The target was acyl-homoserine-lactone synthase from Burkholderia.

Target sequence: MPLELRDELGAFRYDVFVRRLGWSLPDVKENETMEWDHFDGENTIQVVERTSNGPVCGCARLMPTTAPYLLRELLPRSSELDFPSSPTVWELSRFAGSGMQLFPYVMAVAALLGATRIIGVATQAIARLYRRFGLDLQYEGSHPQTATSPFVACSIALTAVAFANLGTDLDSLRSSITLYRSLTSNVPGSLRSVPRAPHSTAEMQ

Starting minibinder: MSALQRLLQIIEQFVIPDASADGDEYELELISKDDDRYTATIRFSDDDRLLELKLRDEDGEERTMRFDN

Folding the sequences together gives this model.
């Protein structure tokens, strides 16, 4: 039962996305100390990073595109985006923590779930910066033209080359990843996979 | 440790609420766990080598790290 870790993850997400980033999120009520939204359900995979025996220090959320996902609800359909619906395409959201150290593990978790590609959004500057760090990030749809800080839809193909550009490979990453029922990391900046949120007793639908 | 890995170790301690880019120069707002705020300026060469990281705190004090000299 990972309820304590689930609660710690919710608090970490609140600290990052609500308190420090200042996001106004409709599902977070006054006096809440945890951040969860309506996408955090039984089809959602929570990736958790922590140091050995330490607190949660990173997170990522993976959602299958065969169910409702954030990007489809966030961006208007007139944005010329191809909103995929495929068991081999997963959406990444709620990414925080040790950044590029965590990213290869998130890619590996998605690959172990059967994904060949992950999609998400970033600001244009962050997307450009991550490409310089070696992330094989491609833009989806038209260029962002309509906002003062426009988000761009992005994707990452989960190929051997994509892992190699980050100095690693899927096989070397998978020994640190436990899917379903447990959270363990033996690499710097702990990486863990959490049980899906709807199996937590605190999230009775 | 490579210059890029050193940069990543520094900036990954922060939340990045805002970022902008102009050519080979990036500007990031950084917020620590203790709510300290910094502005980071990251500059690359024409051939994508990391040249410089500047950190400016709220008091205006600036620290500069240079790479690949």

All structures and effects on binding described here were computed predictions, not laboratory measurements.

In a word, the prediction for L8->M + Y26->F was "better". Binder M8 lay against target M100 and F133, as the leucine had. On the binder's second strand, F26 gave up a hydrogen bond to target R132 but still packed against R128, L129 and R132, suggesting that the hydroxyl was dispensable. The contacts did not explain the gain. Both mutations entered the working design.

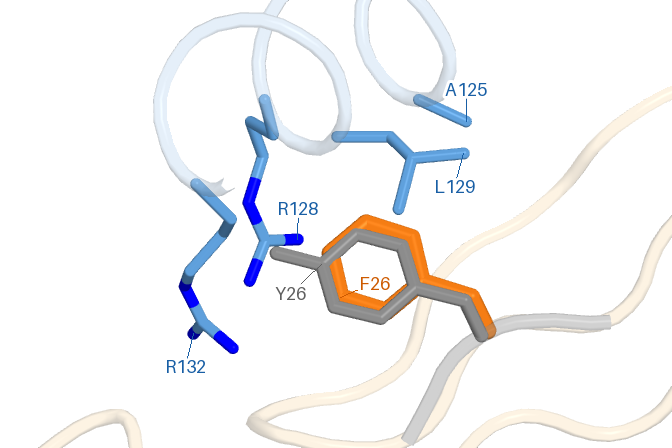
Y26->F, with the old side chain gray, the new one orange, and target A125, R128, L129 and R132 blue. In every panel, a dashed line is a polar contact in that particular model; the text goes by what most predictions agree on, which may be fewer bonds.

L4->I + D24->N against the working design was a predicted tie. Binder I4 kept the first helix's contact with target F133, while neutral N24 only grazed target R132, where aspartate had formed a salt bridge. That bridge may have mattered little, or I4 may have compensated. Neither mutation was kept.

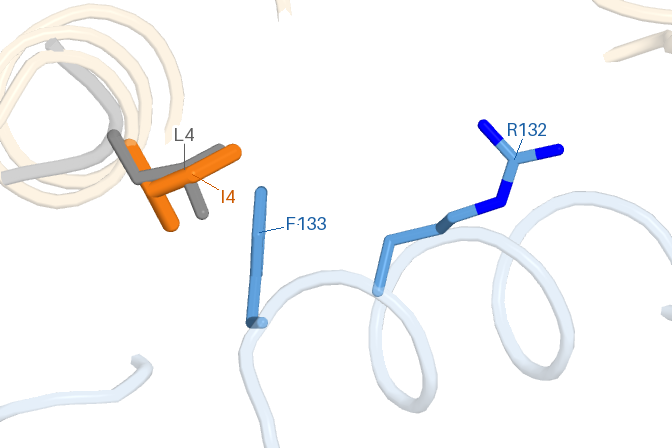
L4->I beside target R132 and F133.

There was reason to expect that I16->L + I31->F made binding far weaker. Binder I16, in a loop, had rested on target I126, and the backbone of binder I31 had hydrogen-bonded to target R20. The variant could not be placed reliably, so altered branching at 16 and extra bulk at 31 remained only possible causes.

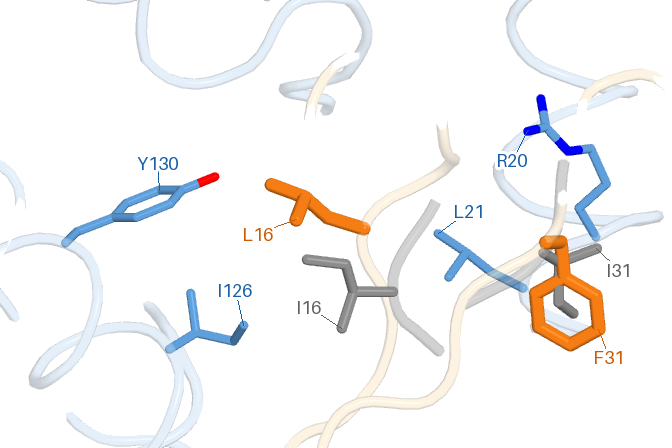
I16->L + I31->F laid onto the earlier pose, near target R20, L21, I126 and Y130.

For L4->I + E12->F, predicted affinity stayed flat. Binder E12 had touched target S98; F12 instead packed against G99, M100, Y130 and F133 and made a backbone hydrogen bond with G99. Binder I4 stayed on target F133, but the pose shifted, gaining target L166 while binder I16 and I31 lost their contacts. Gains and losses perhaps cancelled, and the working design stood.

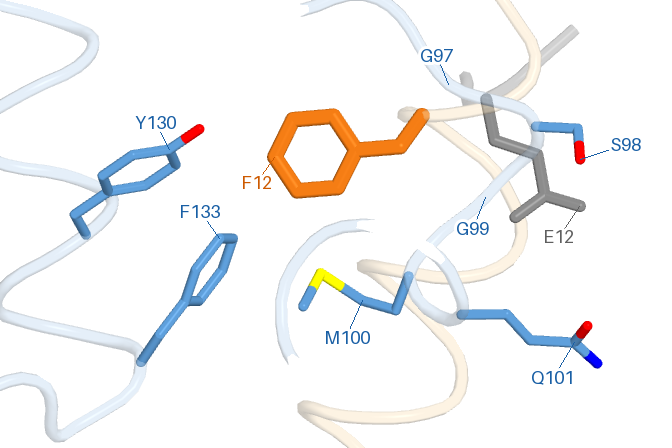
E12->F among target G99, M100, Y130 and F133.

With G23->Y + S32->E, binding was predicted to be far poorer. Binder G23 and S32 had used their backbones to hydrogen-bond to target R128 and R20, respectively. No dependable pose emerged. Tyrosine may have strained a loop suited to glycine's flexibility, though its effect was not isolated.

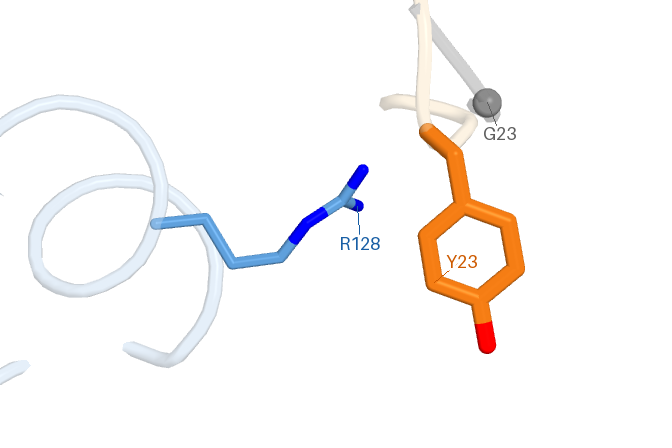
G23->Y laid onto the earlier pose, beside target R128.

The one-word forecast for A21->E + F26->Q was "worse". Binder E21 kept contact with target A125 and added a salt bridge to R128. Binder Q26 still touched target L129 and hydrogen-bonded to R132 and the A125 backbone. However, the ring's packing on both arginines vanished, as did binder G23's hydrogen bond, D24's salt bridge and F44's contact with target L129. The new polar bonds apparently did not repay those losses.

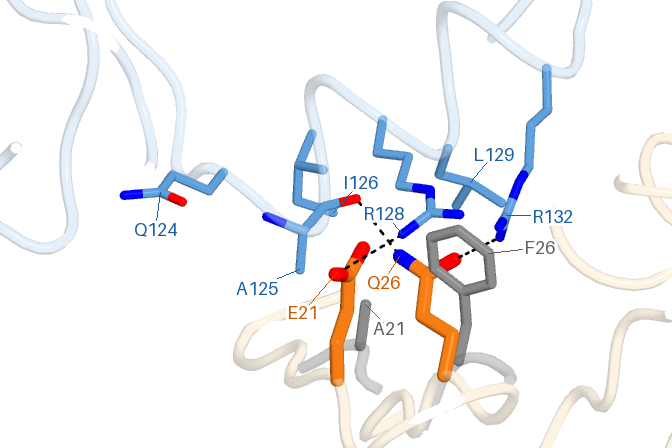
A21->E + F26->Q near target A125, R128, L129 and R132.

L4->E + S20->L versus the working design gave a large predicted advantage to the working design. Binder position 20 only brushed target A125 either way. Binder E4 still met target F133, but put a charge against that nonpolar ring, a plausible cost. Binder I11 also lost target F133, and the D24 salt bridge disappeared.

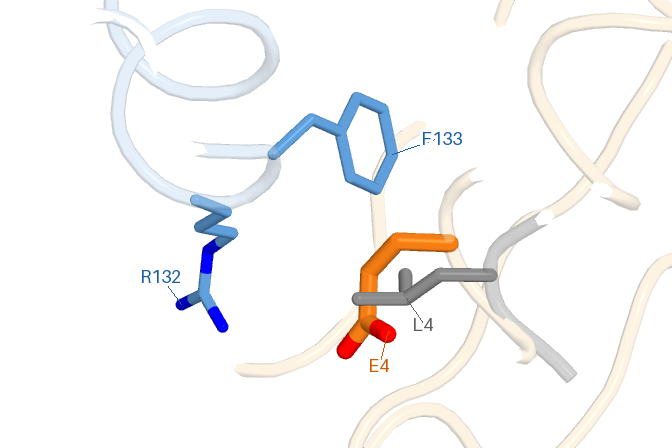
L4->E beside target R132 and F133.

K33->L + F44->Y was expected to weaken binding greatly. Binder K33, in a loop, had skimmed target R19 and R20, while F44, on the binder's third strand, had packed against target L129 and R132. An added hydroxyl might have fitted poorly there, but the variant's placement was too uncertain to tell.

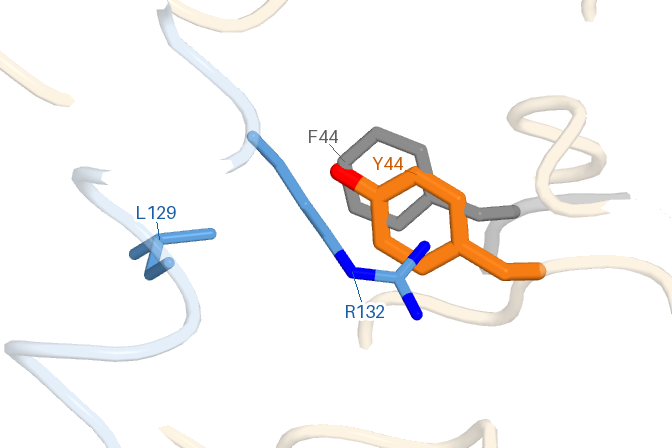
F44->Y with target L129 and R132.

For I31->M + S32->F, predicted affinity went sharply down. Both binder positions, on the second strand, had offered backbone hydrogen bonds to target R20. Side chains can influence how a strand lies even when only its backbone binds, but no trustworthy pose confirmed that here.

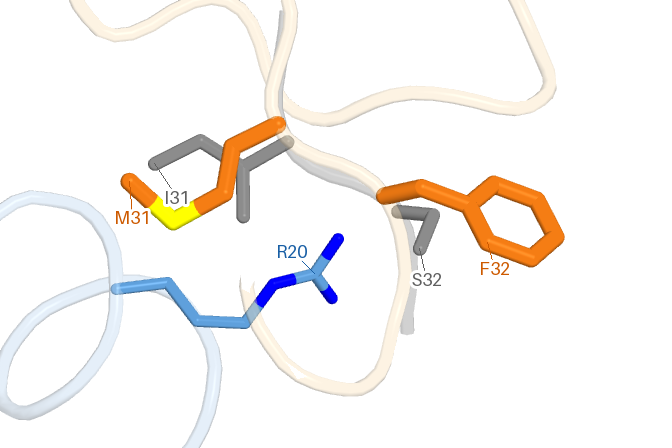
I31->M + S32->F beside target R20.

Once L7->D + F14->L was made, modelled binding was much poorer. Binder L7 had leaned on target F133, whereas binder F14 had scarcely reached target R20. The model found no convincing complex. Aspartate suits neither helices nor nonpolar patches, making it a reasonable suspect, though losing the ring could also have mattered.

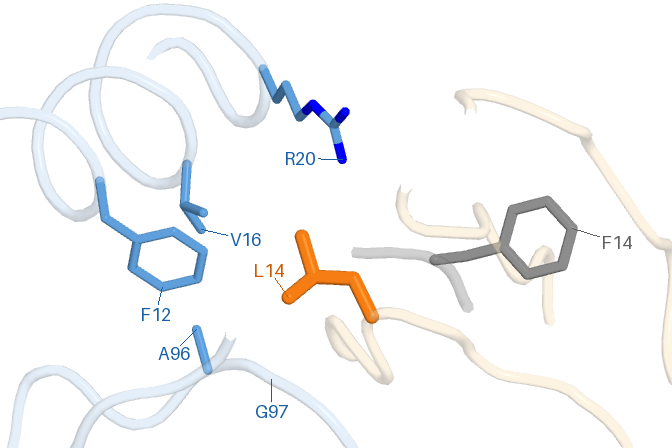
F14->L near target F12, V16 and R20.

Put briefly, the prediction for L7->Y + F26->T was "far worse". The mutations enlarged a binder residue facing target F133 and removed the ring that covered target R128, L129 and R132. Threonine was probably too short to replace it, but the pose was unresolved.

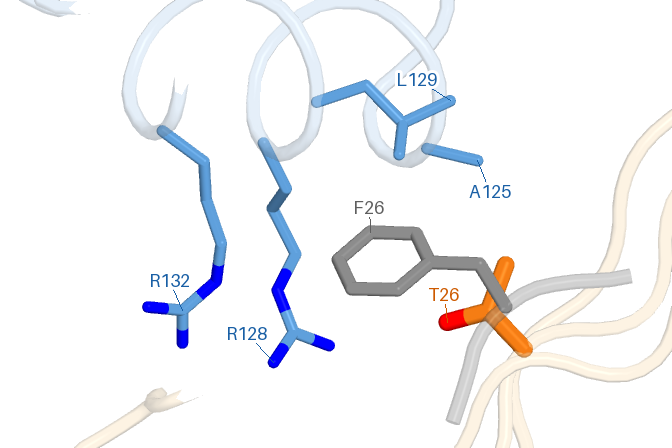
F26->T with target A125, R128, L129 and R132.

L4->I + Q13->S against the working design gave a large predicted advantage to the variant. Binder I4 stayed on target F133, and position 13 exchanged a glancing contact with target R20 for equally light ones with S98 and G99. Elsewhere, binder Q5 and M8 reached target L166, with Q5 hydrogen-bonding to its backbone. Binder M8, E12 and L28 stopped packing against target M100, S98 and L129, respectively. The helix may have seated more favorably. Since L4->I had appeared in two ties, S13 plausibly contributed, but neither was tested alone. Both were carried forward.

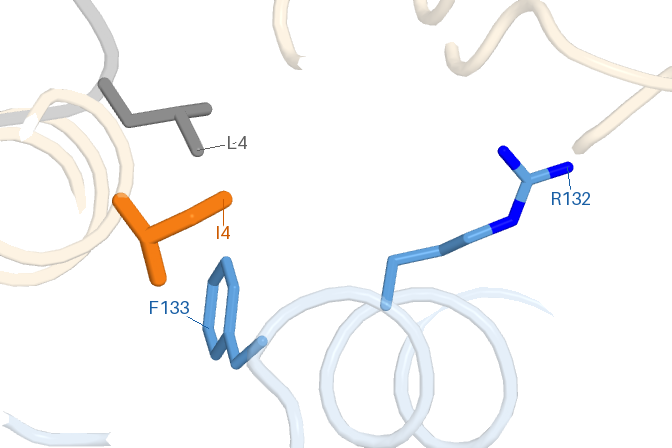
L4->I alongside target R132 and F133.

There were grounds to expect L7->A + G23->A to make binding much weaker. Binder A7 no longer held target F133, and the backbone hydrogen bond from binder position 23 moved from target R132 to R128. Contacts with target M100 and L129 returned, but those with L166 were lost, suggesting that the helix had slipped from its new seat.

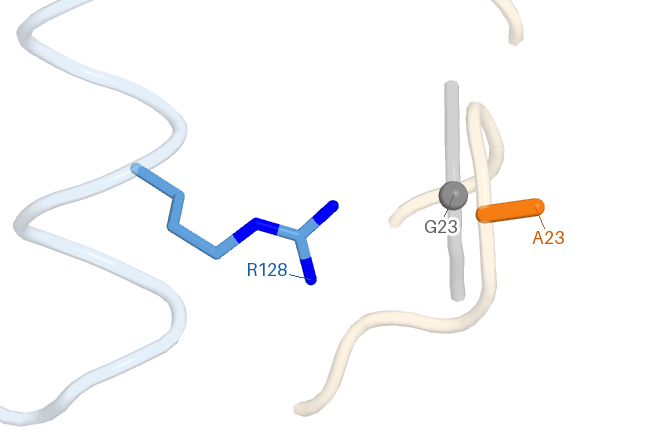
G23->A beside target R128.

For E12->S + F44->E, computed affinity fell steeply. Binder E12 had nestled against target F95, Q101 and L102, hydrogen-bonding to the backbones of S98, Q101, L102 and F103; serine merely touched S98. Binder position 44 traded packing on target L129 and R132 for a salt bridge with R132. The pose shifted and contact with target L166 was lost. The new bridge apparently could not offset these losses.

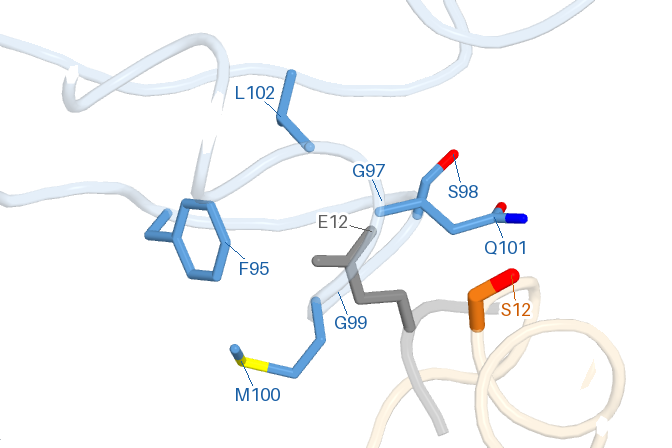
E12->S among target F95, S98, Q101 and L102.

With D22->P + F26->L, binding was expected to be far poorer. Binder D22 had no persistent target contact, but proline could have distorted its strand. Leucine at 26 kept a nonpolar side chain but lacked the flat face that had met target R128, L129 and R132. Without a reliable pose, either explanation remained open.

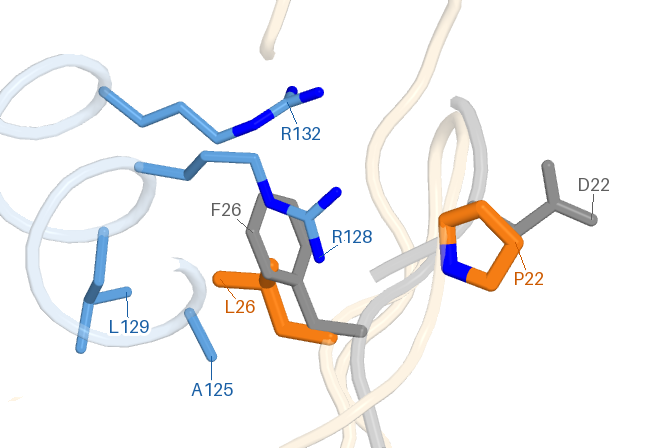
D22->P + F26->L near target A125, R128, L129 and R132.

Summed up in a word, R6->E + P17->A was predicted to be "worse". Binder position 6 had no stable target contact with either charge. In the loop, binder A17 only grazed target L21, where proline had packed, although binder V15 gained target V16. Lost packing or loop rigidity may have been responsible, but the charge reversal could not be excluded.

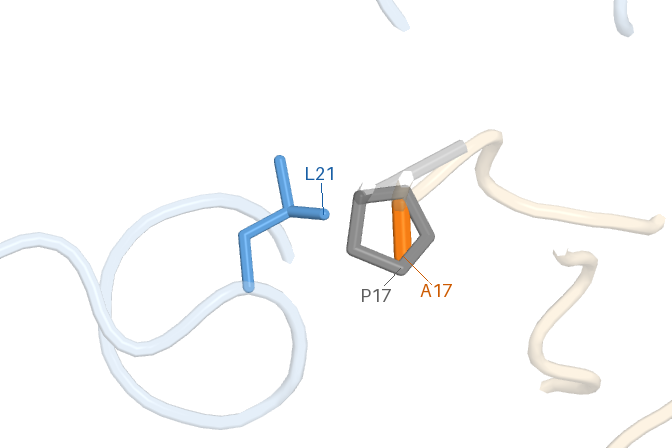
P17->A beside target L21.

The best design overall carried L4->I + L8->M + Q13->S + Y26->F. It was predicted to bind far better than the start, with a confidently modelled interface.

Final sequence: MSAIQRLMQIIESFVIPDASADGDEFELELISKDDDRYTATIRFSDDDRLLELKLRDEDGEERTMRFDN

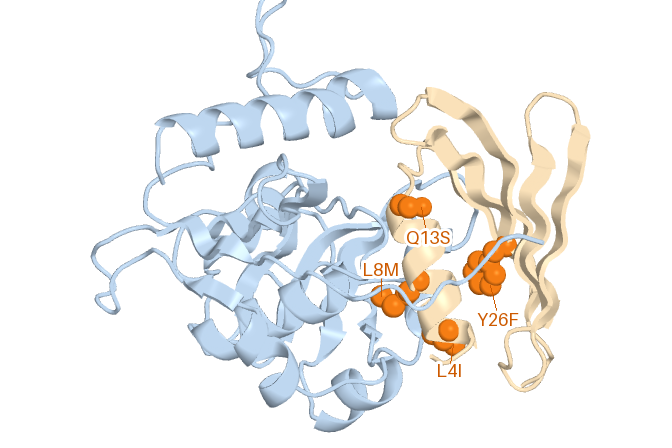
The final complex, with the target pale blue, the binder pale orange and side chains that differ from the start as orange spheres.

The predictions favored a nonpolar helix face, binder I4, L7, M8 and I11, against target F133, with binder Q5 and M8 reaching target L166. They favored glutamate at binder position 12 for bonding to the target backbone at Q101 to F103, with a small serine at 13, although phenylalanine at 12 was tolerated in an earlier setting. Nonpolar binder V15, I16 and P17 covered target L21 and I126, and the rings of binder F26 and F44 covered target L129 and R132. Around them, binder D24 and D48 paired with target R132 and binder D35 with target R19, while binder G23 and S32 supplied backbone hydrogen bonds.

The predictions disfavored variants that put charge at binder positions 4 or 7, shortened L7 or E12, removed the rings at 26 or 44, added a hydroxyl at 44, or replaced I16, P17, G23, I31 or S32. Because mutations came in pairs, each single-position preference remained an inference, but variants that exchanged aromatic packing for new polar bonds were predicted to bind more weakly.